User: A glutamate near the end of a putative glutaredoxin from Peptoniphilus is met by both chains of this antibody Fv. What surrounds it?

Target: MIRLYETPLCPDCIEAKKELREKNIPYEDINITETIGNLKEFMKLRDEHPAFDSVKEKGQIGVPAFIKEDGTVAFSVEEL

Starting Fv: VH: QITLKESGPTLVKPTQTLTLTCTVSGFSLTLHGVHWIRQPPGKALEWLGVIYVSGETKYNAAFMSRLTITKDNSKNQVVLTMNNMDPVDTATYYCARRATISYALGYWGQGTLVTVSS VL: DIQMTQSPSSLSASVGDRVTITCKASQDISYKLAWYQQKPGKAPKLLIYDANTRATGVPDRFSGSGYGTDFTFTISSLQPEDIATYFCQQHRRKPYTFGQGTKLEIK

In silico complex, binder last:
Amino acid sequence: MIRLYETPLCPDCIEAKKELREKNIPYEDINITETIGNLKEFMKLRDEHPAFDSVKEKGQIGVPAFIKEDGTVAFSVEEL
Amino acid sequence: QITLKESGPTLVKPTQTLTLTCTVSGFSLTLHGVHWIRQPPGKALEWLGVIYVSGETKYNAAFMSRLTITKDNSKNQVVLTMNNMDPVDTATYYCARRATISYALGYWGQGTLVTVSS
Amino acid sequence: DIQMTQSPSSLSASVGDRVTITCKASQDISYKLAWYQQKPGKAPKLLIYDANTRATGVPDRFSGSGYGTDFTFTISSLQPEDIATYFCQQHRRKPYTFGQGTKLEIK
Repeated sequence: MIRLYETPLCPDCIEAKKELREKNIPYEDINITETIGNLKEFMKLRDEHPAFDSVKEKGQIGVPAFIKEDGTVAFSVEEL
Repeated sequence: QITLKESGPTLVKPTQTLTLTCTVSGFSLTLHGVHWIRQPPGKALEWLGVIYVSGETKYNAAFMSRLTITKDNSKNQVVLTMNNMDPVDTATYYCARRATISYALGYWGQGTLVTVSS
Repeated sequence: DIQMTQSPSSLSASVGDRVTITCKASQDISYKLAWYQQKPGKAPKLLIYDANTRATGVPDRFSGSGYGTDFTFTISSLQPEDIATYFCQQHRRKPYTFGQGTKLEIK
């Protein structure tokens, strides 16, 4: 199952969730602004995973982030 | 180096079907979607649609009755088909990919001008 | 669909001038606005996305601002190589829509 790191404060995240519902793609939702635990989980991923290197370089948060079952990272529904 | 390149006929007669091929390099169609955009001479860009990694598509409603986007991942090709061409469809056609961390279109092909006339 | 309206449609300025172009969306697009530069016979080049974020390799003289429906693109000190047409584009929701463009010329 895909894990989605997102926040309702992000317009791209809102559109991504809308598209996932339209396409009936199952996912686990991890709202990074709902709890400190979720934020810490995302920060660890963002710090360790190479897919976030350019994100960090530009000072972007990196959401929505889709973690596929094989561990690869996508940043849009277009990549699922 | 990420590149996209459009190819196909430059002259099409009214009522004929346009077929354009976007050949991509430097990234995989199994990891990124590809968009099609056109620009009539001297006019604004018009977004036509996108093909997702999954092969699903989303089209601009204004074109969706005559527009099909398909792809072949192994050939690195995305194909635009537009039926029933009309002189108002004369435009430069681009394929594009979004930037890595943004939904804006960061990588564009050079474009190919398609003229629709008798 | 979200309509994008640019002002002005054309503009003449001198090297070193501050240039300002505006873009208005028919609906709230939050900060999801991009600016492109297009030179004759070339594809658009992404300059700004998310209203105020410069794309990689874009000089500091290019900037953007705005939120909601009203957006501004600025060239702080116009250079000769900045002669082009500039477009805004909303990337909040599909179908993506573009402004009609602003043609920038040097006096």

Advisor: That is target Glu78, contacted by heavy His35, Tyr52 and Val53 and by light Lys94. The largely acidic site also includes target Pro11, Asp12, Glu15, Glu19, Lys23 and Glu79. Every structure and effect here comes from a computed model of the interface, not from measurement. Numbering runs sequentially along each chain.

User: Does heavy L31D bring about stronger binding than the start?

Advisor: Yes, stronger binding is predicted, and this mutant becomes the current lead. Both leucine and aspartate at this CDR-H1 position only graze target Glu79, and heavy Arg98 loses a hydrogen bond to target Ser76. The contacts don't explain the gain.

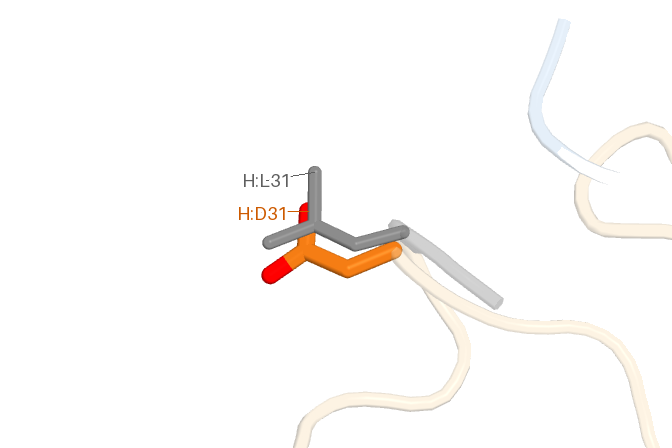
Heavy L31D, with the old side chain gray and the new one orange; target residues, blue in close-ups, are too distant to be drawn. In every panel, a dashed line is a polar contact in that particular model; a bond that most other predictions lack is treated as absent in the text.

User: Suppose I introduce heavy R98L + Y103T. What happens to binding?

Advisor: Predicted binding drops sharply. In CDR-H3, Arg98 forms a salt bridge with target Glu79, while Tyr103 rests against target Asp12 and Ser76. The mutant cannot be placed reliably, so losing that charge and ring is only a likely cause.

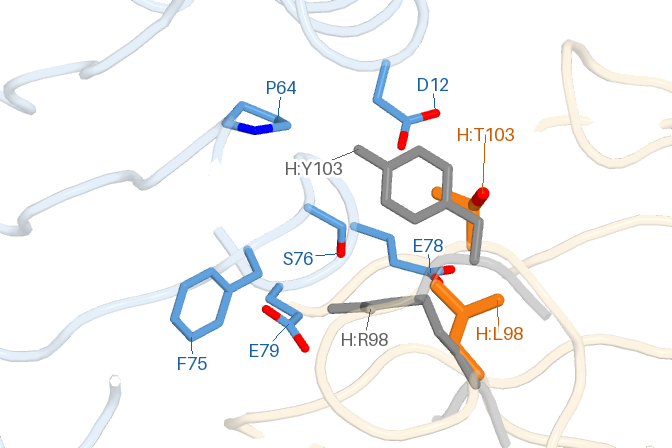
Heavy R98L + Y103T near target Asp12, Ser76 and Glu79.

User: Would light Y31F + Y49L disrupt binding?

Advisor: Yes, severe disruption is predicted. Tyr31 in CDR-L1 lies against target Pro11, and framework Tyr49 brushes target Lys58 and Gln60. No dependable complex emerges, and the missing hydroxyl can't be judged apart from the missing ring.

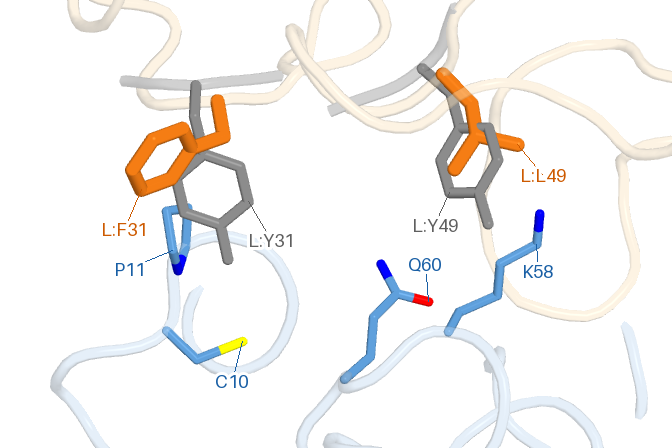
Light Y31F + Y49L laid onto the earlier pose, with target Pro11, Lys58 and Gln60.

User: Does the heavy R98G + Y103R mutant hold the target more tightly?

Advisor: Seemingly not; its modelled grip loosens greatly, and its position is uncertain. Glycine cannot reach target Glu79, and arginine, though suited to an acidic surface, may not replace a ring against target Asp12 and Ser76.

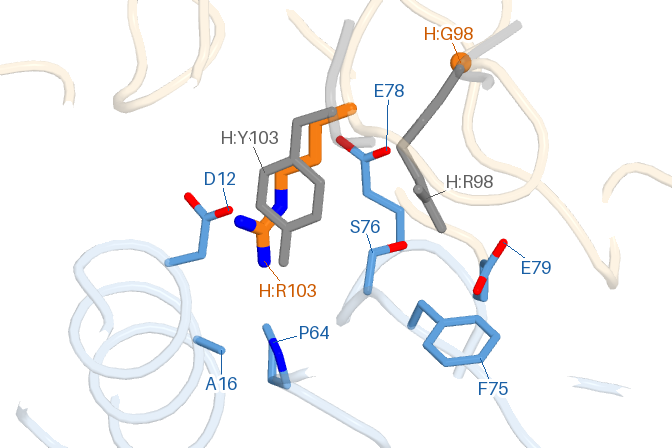
Heavy R98G + Y103R near target Asp12, Ser76 and Glu79.

User: Does heavy H32K + E56D bind more strongly than the current lead?

Advisor: Yes, the prediction is stronger, and both swaps carry forward. In CDR-H1, His32 only skims target Glu79, whereas Lys32 lies against it and forms a salt bridge. In CDR-H2, the shorter Asp56 keeps the salt bridge to target Lys23 with less packing. Heavy Tyr103 also gains a hydrogen bond to the backbone of target Phe75. The new charge pair plausibly helps, but neither swap is tested alone.

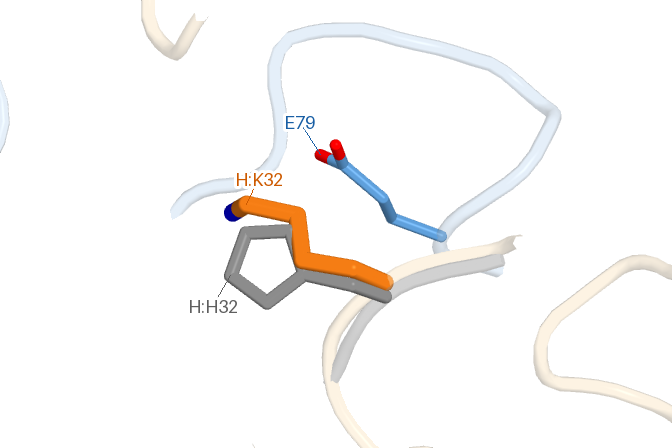
Heavy H32K beside target Glu79.

User: What happens if I introduce light R54D?

Advisor: Predicted binding stays about level, so the swap is not kept. This CDR-L2 residue hydrogen-bonds to target Lys58 through its backbone before and after, which may be why reversing its charge matters little.

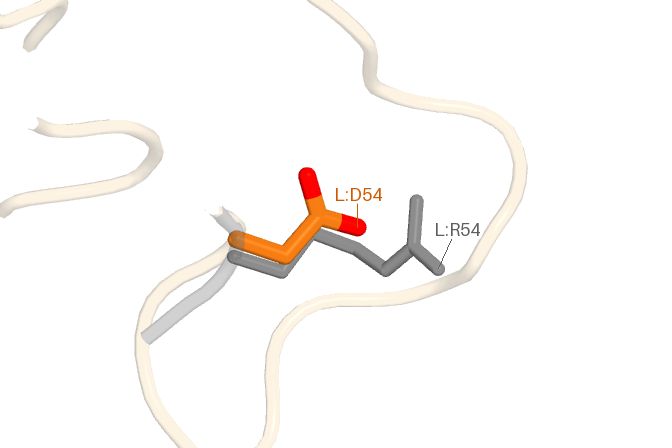
Light R54D, with no target residue close enough to draw.

User: Would heavy R98W disrupt binding?

Advisor: Yes, binding is predicted to weaken. Tryptophan hydrogen-bonds to target Glu78 but gives up arginine's salt bridge to target Glu79 and its contact with Ser76. A neutral ring seems a poor substitute for positive charge beside these acids.

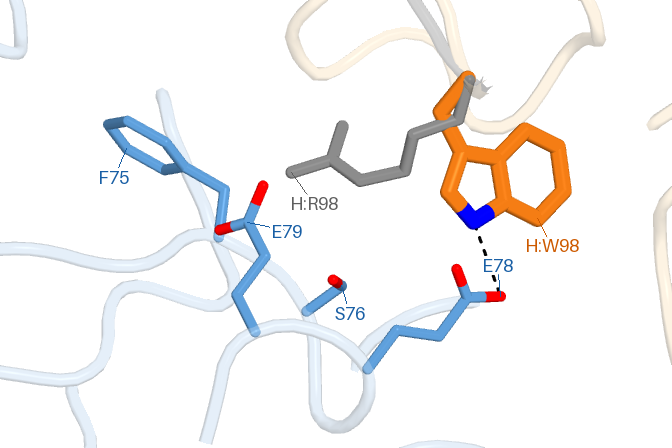
Heavy R98W near target Ser76, Glu78 and Glu79.

User: Does the heavy R98A mutant hold on more tightly?

Advisor: Seemingly not; its computed grip loosens. Alanine loses target Ser76 and Glu79 and finds no lasting partner. Since both a large and a small neutral residue fall short, arginine's charge and reach probably matter.

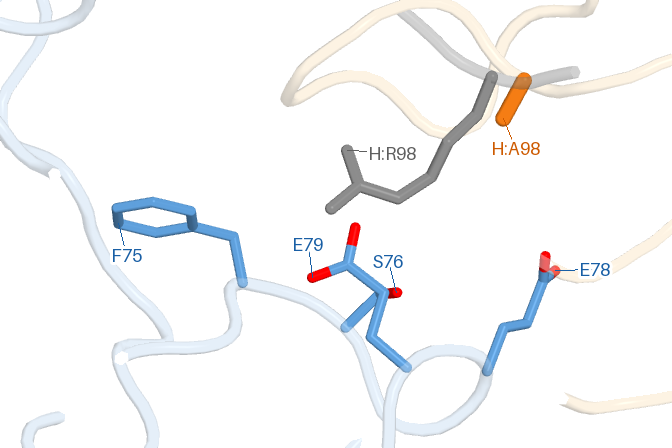
Heavy R98A near target Ser76, Glu78 and Glu79.

User: Does heavy R98A + light Y96D bring about stronger binding?

Advisor: No, predicted binding is far weaker, with no trustworthy placement. Tyr96 in CDR-L3 sits at the edge of target Glu78. The drop exceeds that of heavy R98A alone, suggesting that aspartate adds a cost, perhaps by repelling that glutamate.

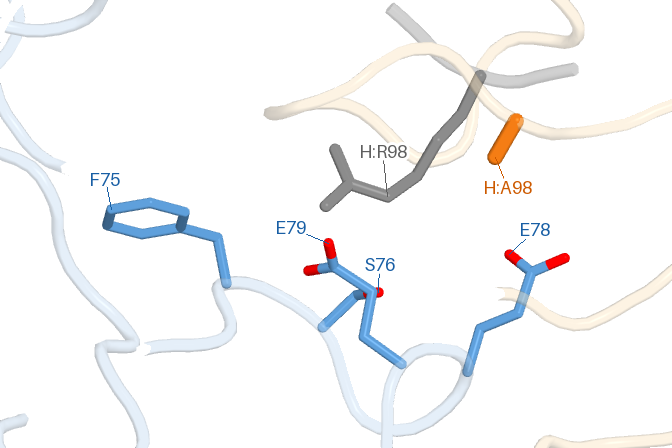
The heavy R98A swap of this pair, with target Ser76, Glu78 and Glu79.

User: Say I introduce heavy I101W + light K32F. What happens?

Advisor: Expected binding falls steeply. Ile101 in CDR-H3 nestles against target Ser54, Val55 and Lys58, while Lys32 in CDR-L1 forms a salt bridge with target Asp12. Tryptophan may crowd its patch and phenylalanine removes a charge, but the mutant's structure is too uncertain to tell.

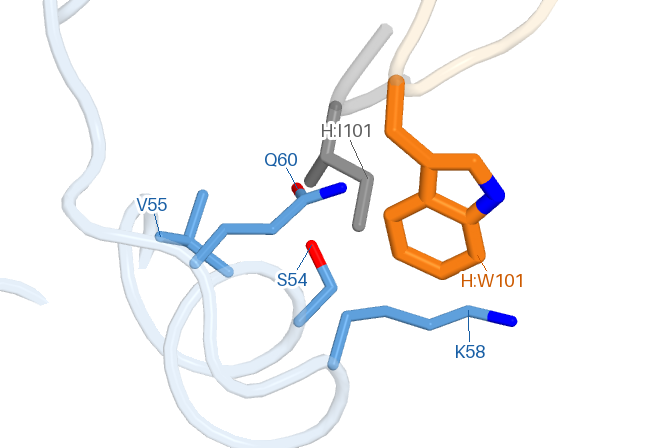
Heavy I101W near target Ser54, Val55, Lys58 and Gln60.

User: Would light Y31R + R92N disrupt binding?

Advisor: Yes, modelled binding weakens. Light Arg31 loses the tyrosine's contact with target Pro11. In CDR-L3, Arg92 covers that proline and pairs with target Glu15, whereas Asn92 hardly reaches either. Uncovering the proline may be the cost, though the swaps aren't separated.

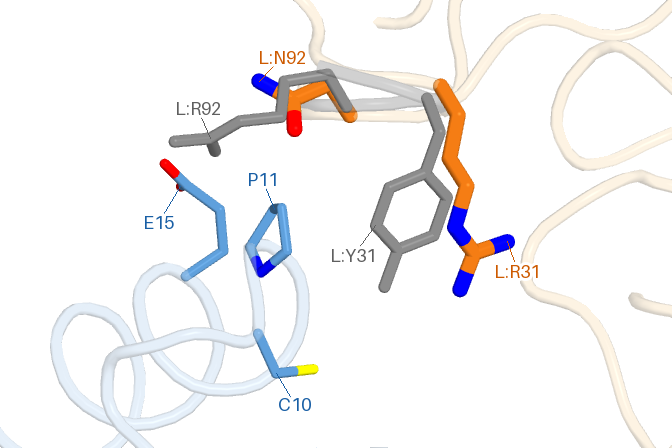
Light Y31R + R92N near target Pro11 and Glu15.

User: Does heavy D56L + light Y31F hold the target more tightly?

Advisor: Seemingly not; its predicted grip is much looser. Heavy Leu56 touches target Lys23 but cannot form the aspartate's salt bridge, and light Phe31 no longer stays against target Pro11. Either loss could contribute.

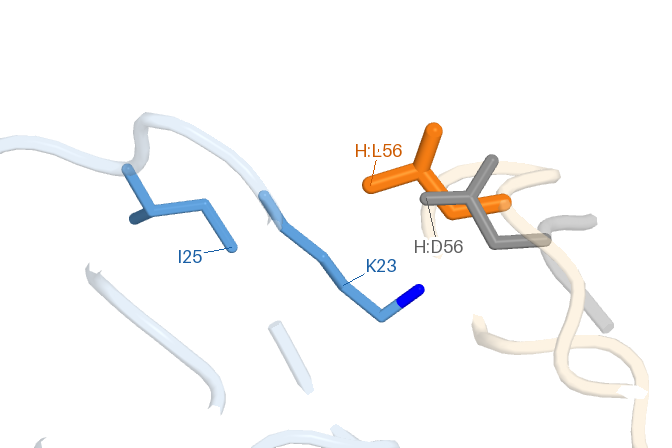
Heavy D56L near target Lys23 and Ile25.

User: Does heavy D31S + V53P strengthen binding?

Advisor: No, computed binding weakens greatly, leaving no credible arrangement. Heavy Asp31 only grazes target Glu79, but Val53 in CDR-H2 bonds backbone to backbone with target Glu78. Proline lacks an amide hydrogen and restricts the backbone, so it may spoil that pairing, although serine could share the blame.

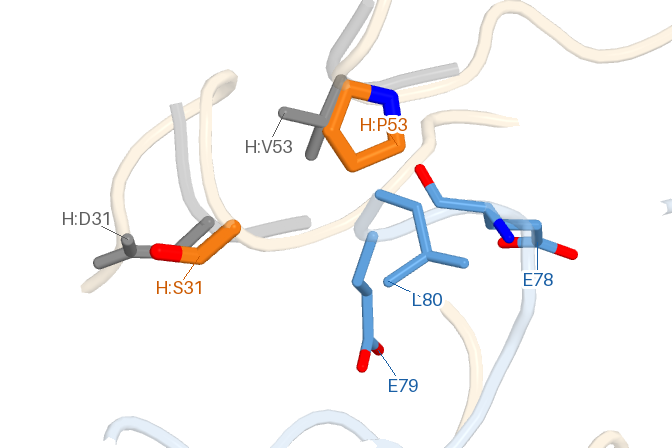
Heavy D31S + V53P laid onto the earlier pose, with target Glu78, Glu79 and Leu80.

User: What happens with light T56E + R92Y?

Advisor: Predicted binding increases, and this becomes the current lead. Position 56 in CDR-L2 merely skirts target Lys58 either way. Light Tyr92 keeps the contact with target Pro11 but gives up the salt bridge to target Glu15, against which light Arg93 now settles. Heavy Lys32 also loses its salt bridge to target Glu79. Aromatic rings suit proline, which may offset these losses, but neither swap can be credited alone.

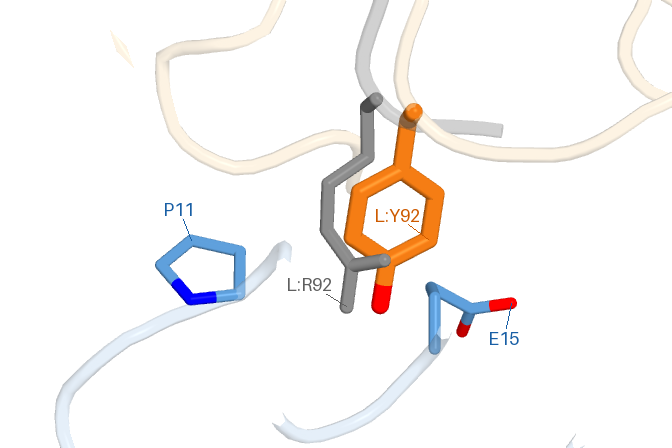
Light R92Y near target Pro11 and Glu15.

User: Would heavy Y52Q disrupt binding?

Advisor: Yes, the predicted loss is large, and the complex becomes ill-defined. Tyr52 in CDR-H2 hydrogen-bonds to target Glu19 and fits against target Lys23, Val77 and Glu78. Glutamine can hydrogen-bond too, but probably cannot fill the ring's space.

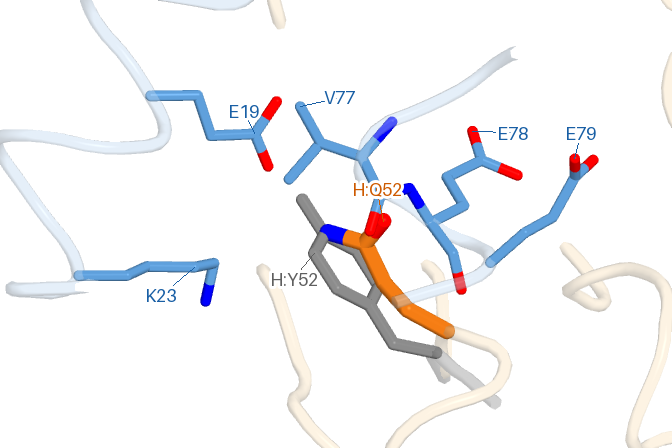
Heavy Y52Q laid onto the earlier pose, with target Glu19, Lys23, Val77 and Glu78.

User: Does the light K32R + Y49I mutant hold on more tightly?

Advisor: Seemingly not; its modelled grip is far looser. Light Arg32 retains the salt bridge to target Asp12 but loses target Pro11, and light Ile49 loses a faint contact with target Gln60. The salt bridge from light Arg93 to target Glu15 also goes. Conserving charge apparently isn't enough in this pair.

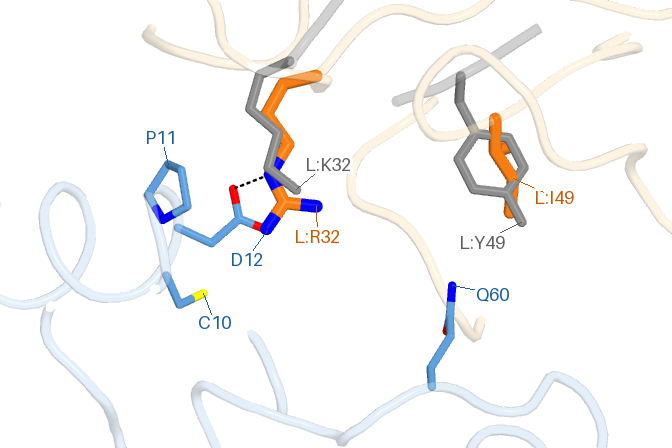
Light K32R + Y49I near target Pro11, Asp12 and Gln60.

User: Does heavy D56S bring about stronger binding?

Advisor: No, much weaker binding is predicted. The salt bridge to target Lys23 becomes a hydrogen bond, and heavy Tyr52 loses its packing against target Glu19. Contacts gained near the target's tail don't compensate, so a negative charge here appears important.

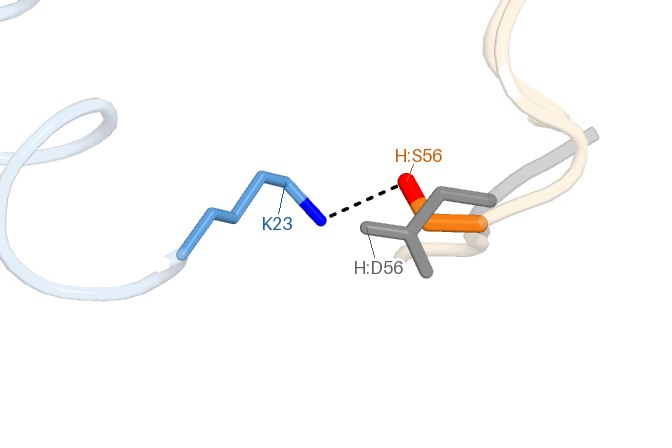
Heavy D56S beside target Lys23.

User: Suppose I introduce heavy Y103T + light Y31N. What happens?

Advisor: Predicted binding decreases sharply. Heavy Thr103 scarcely reaches target Asp12 and loses the contacts with target Ser76 and the Phe75 backbone. Light Asn31 lets go of target Pro11. These smaller side chains probably cannot cover what the rings do, though their shares of the loss are unknown.

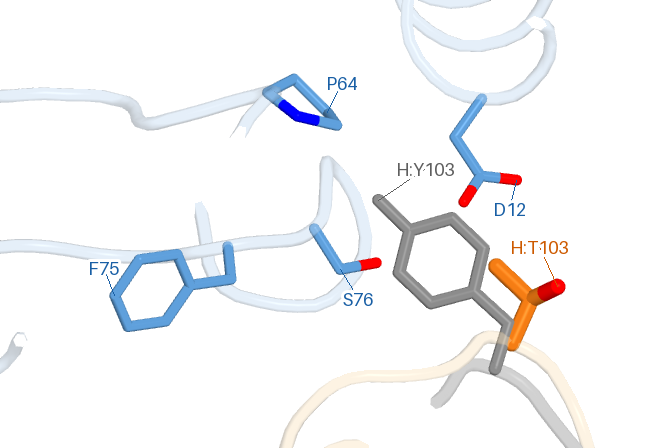
Heavy Y103T near target Asp12, Phe75 and Ser76.

User: Which design ranks highest overall?

Advisor: The one carrying heavy L31D + H32K + E56D and light T56E + R92Y. Its predicted binding is far better than the start's, and its interface is modelled with confidence.

Final Fv: VH: QITLKESGPTLVKPTQTLTLTCTVSGFSLTDKGVHWIRQPPGKALEWLGVIYVSGDTKYNAAFMSRLTITKDNSKNQVVLTMNNMDPVDTATYYCARRATISYALGYWGQGTLVTVSS VL: DIQMTQSPSSLSASVGDRVTITCKASQDISYKLAWYQQKPGKAPKLLIYDANTRAEGVPDRFSGSGYGTDFTFTISSLQPEDIATYFCQQHYRKPYTFGQGTKLEIK

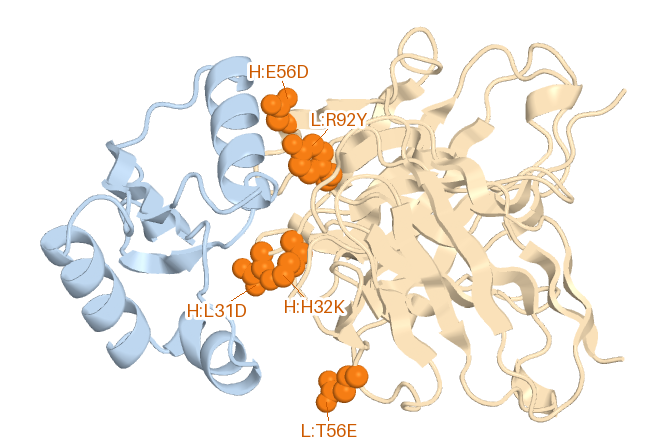
The final complex, target pale blue and binder pale orange, with side chains that differ from the start as orange spheres.

User: What does this target want from a binder?

Advisor: The predictions favor matched charges alongside aromatic packing. Single swaps give the clearest support for arginine at heavy 98 facing target Glu79, an acid at heavy 56 facing target Lys23, and tyrosine at heavy 52 between target Glu19 and Glu78.

Paired swaps more tentatively favor tyrosines at light 31 and 92 around target Pro11, lysine at light 32 and tyrosine at heavy 103 beside target Asp12, and lysine at heavy 32 near target Glu79. They also suggest keeping heavy Ile101 against target Val55, and a backbone at heavy 53 that can pair with target Glu78.

The predictions argue against neutralizing heavy 56 or 98 and against replacing the contacting tyrosines. With less certainty, they also disfavor proline at heavy 53, extra bulk at heavy 101 and an acid at light 96 beside target Glu78.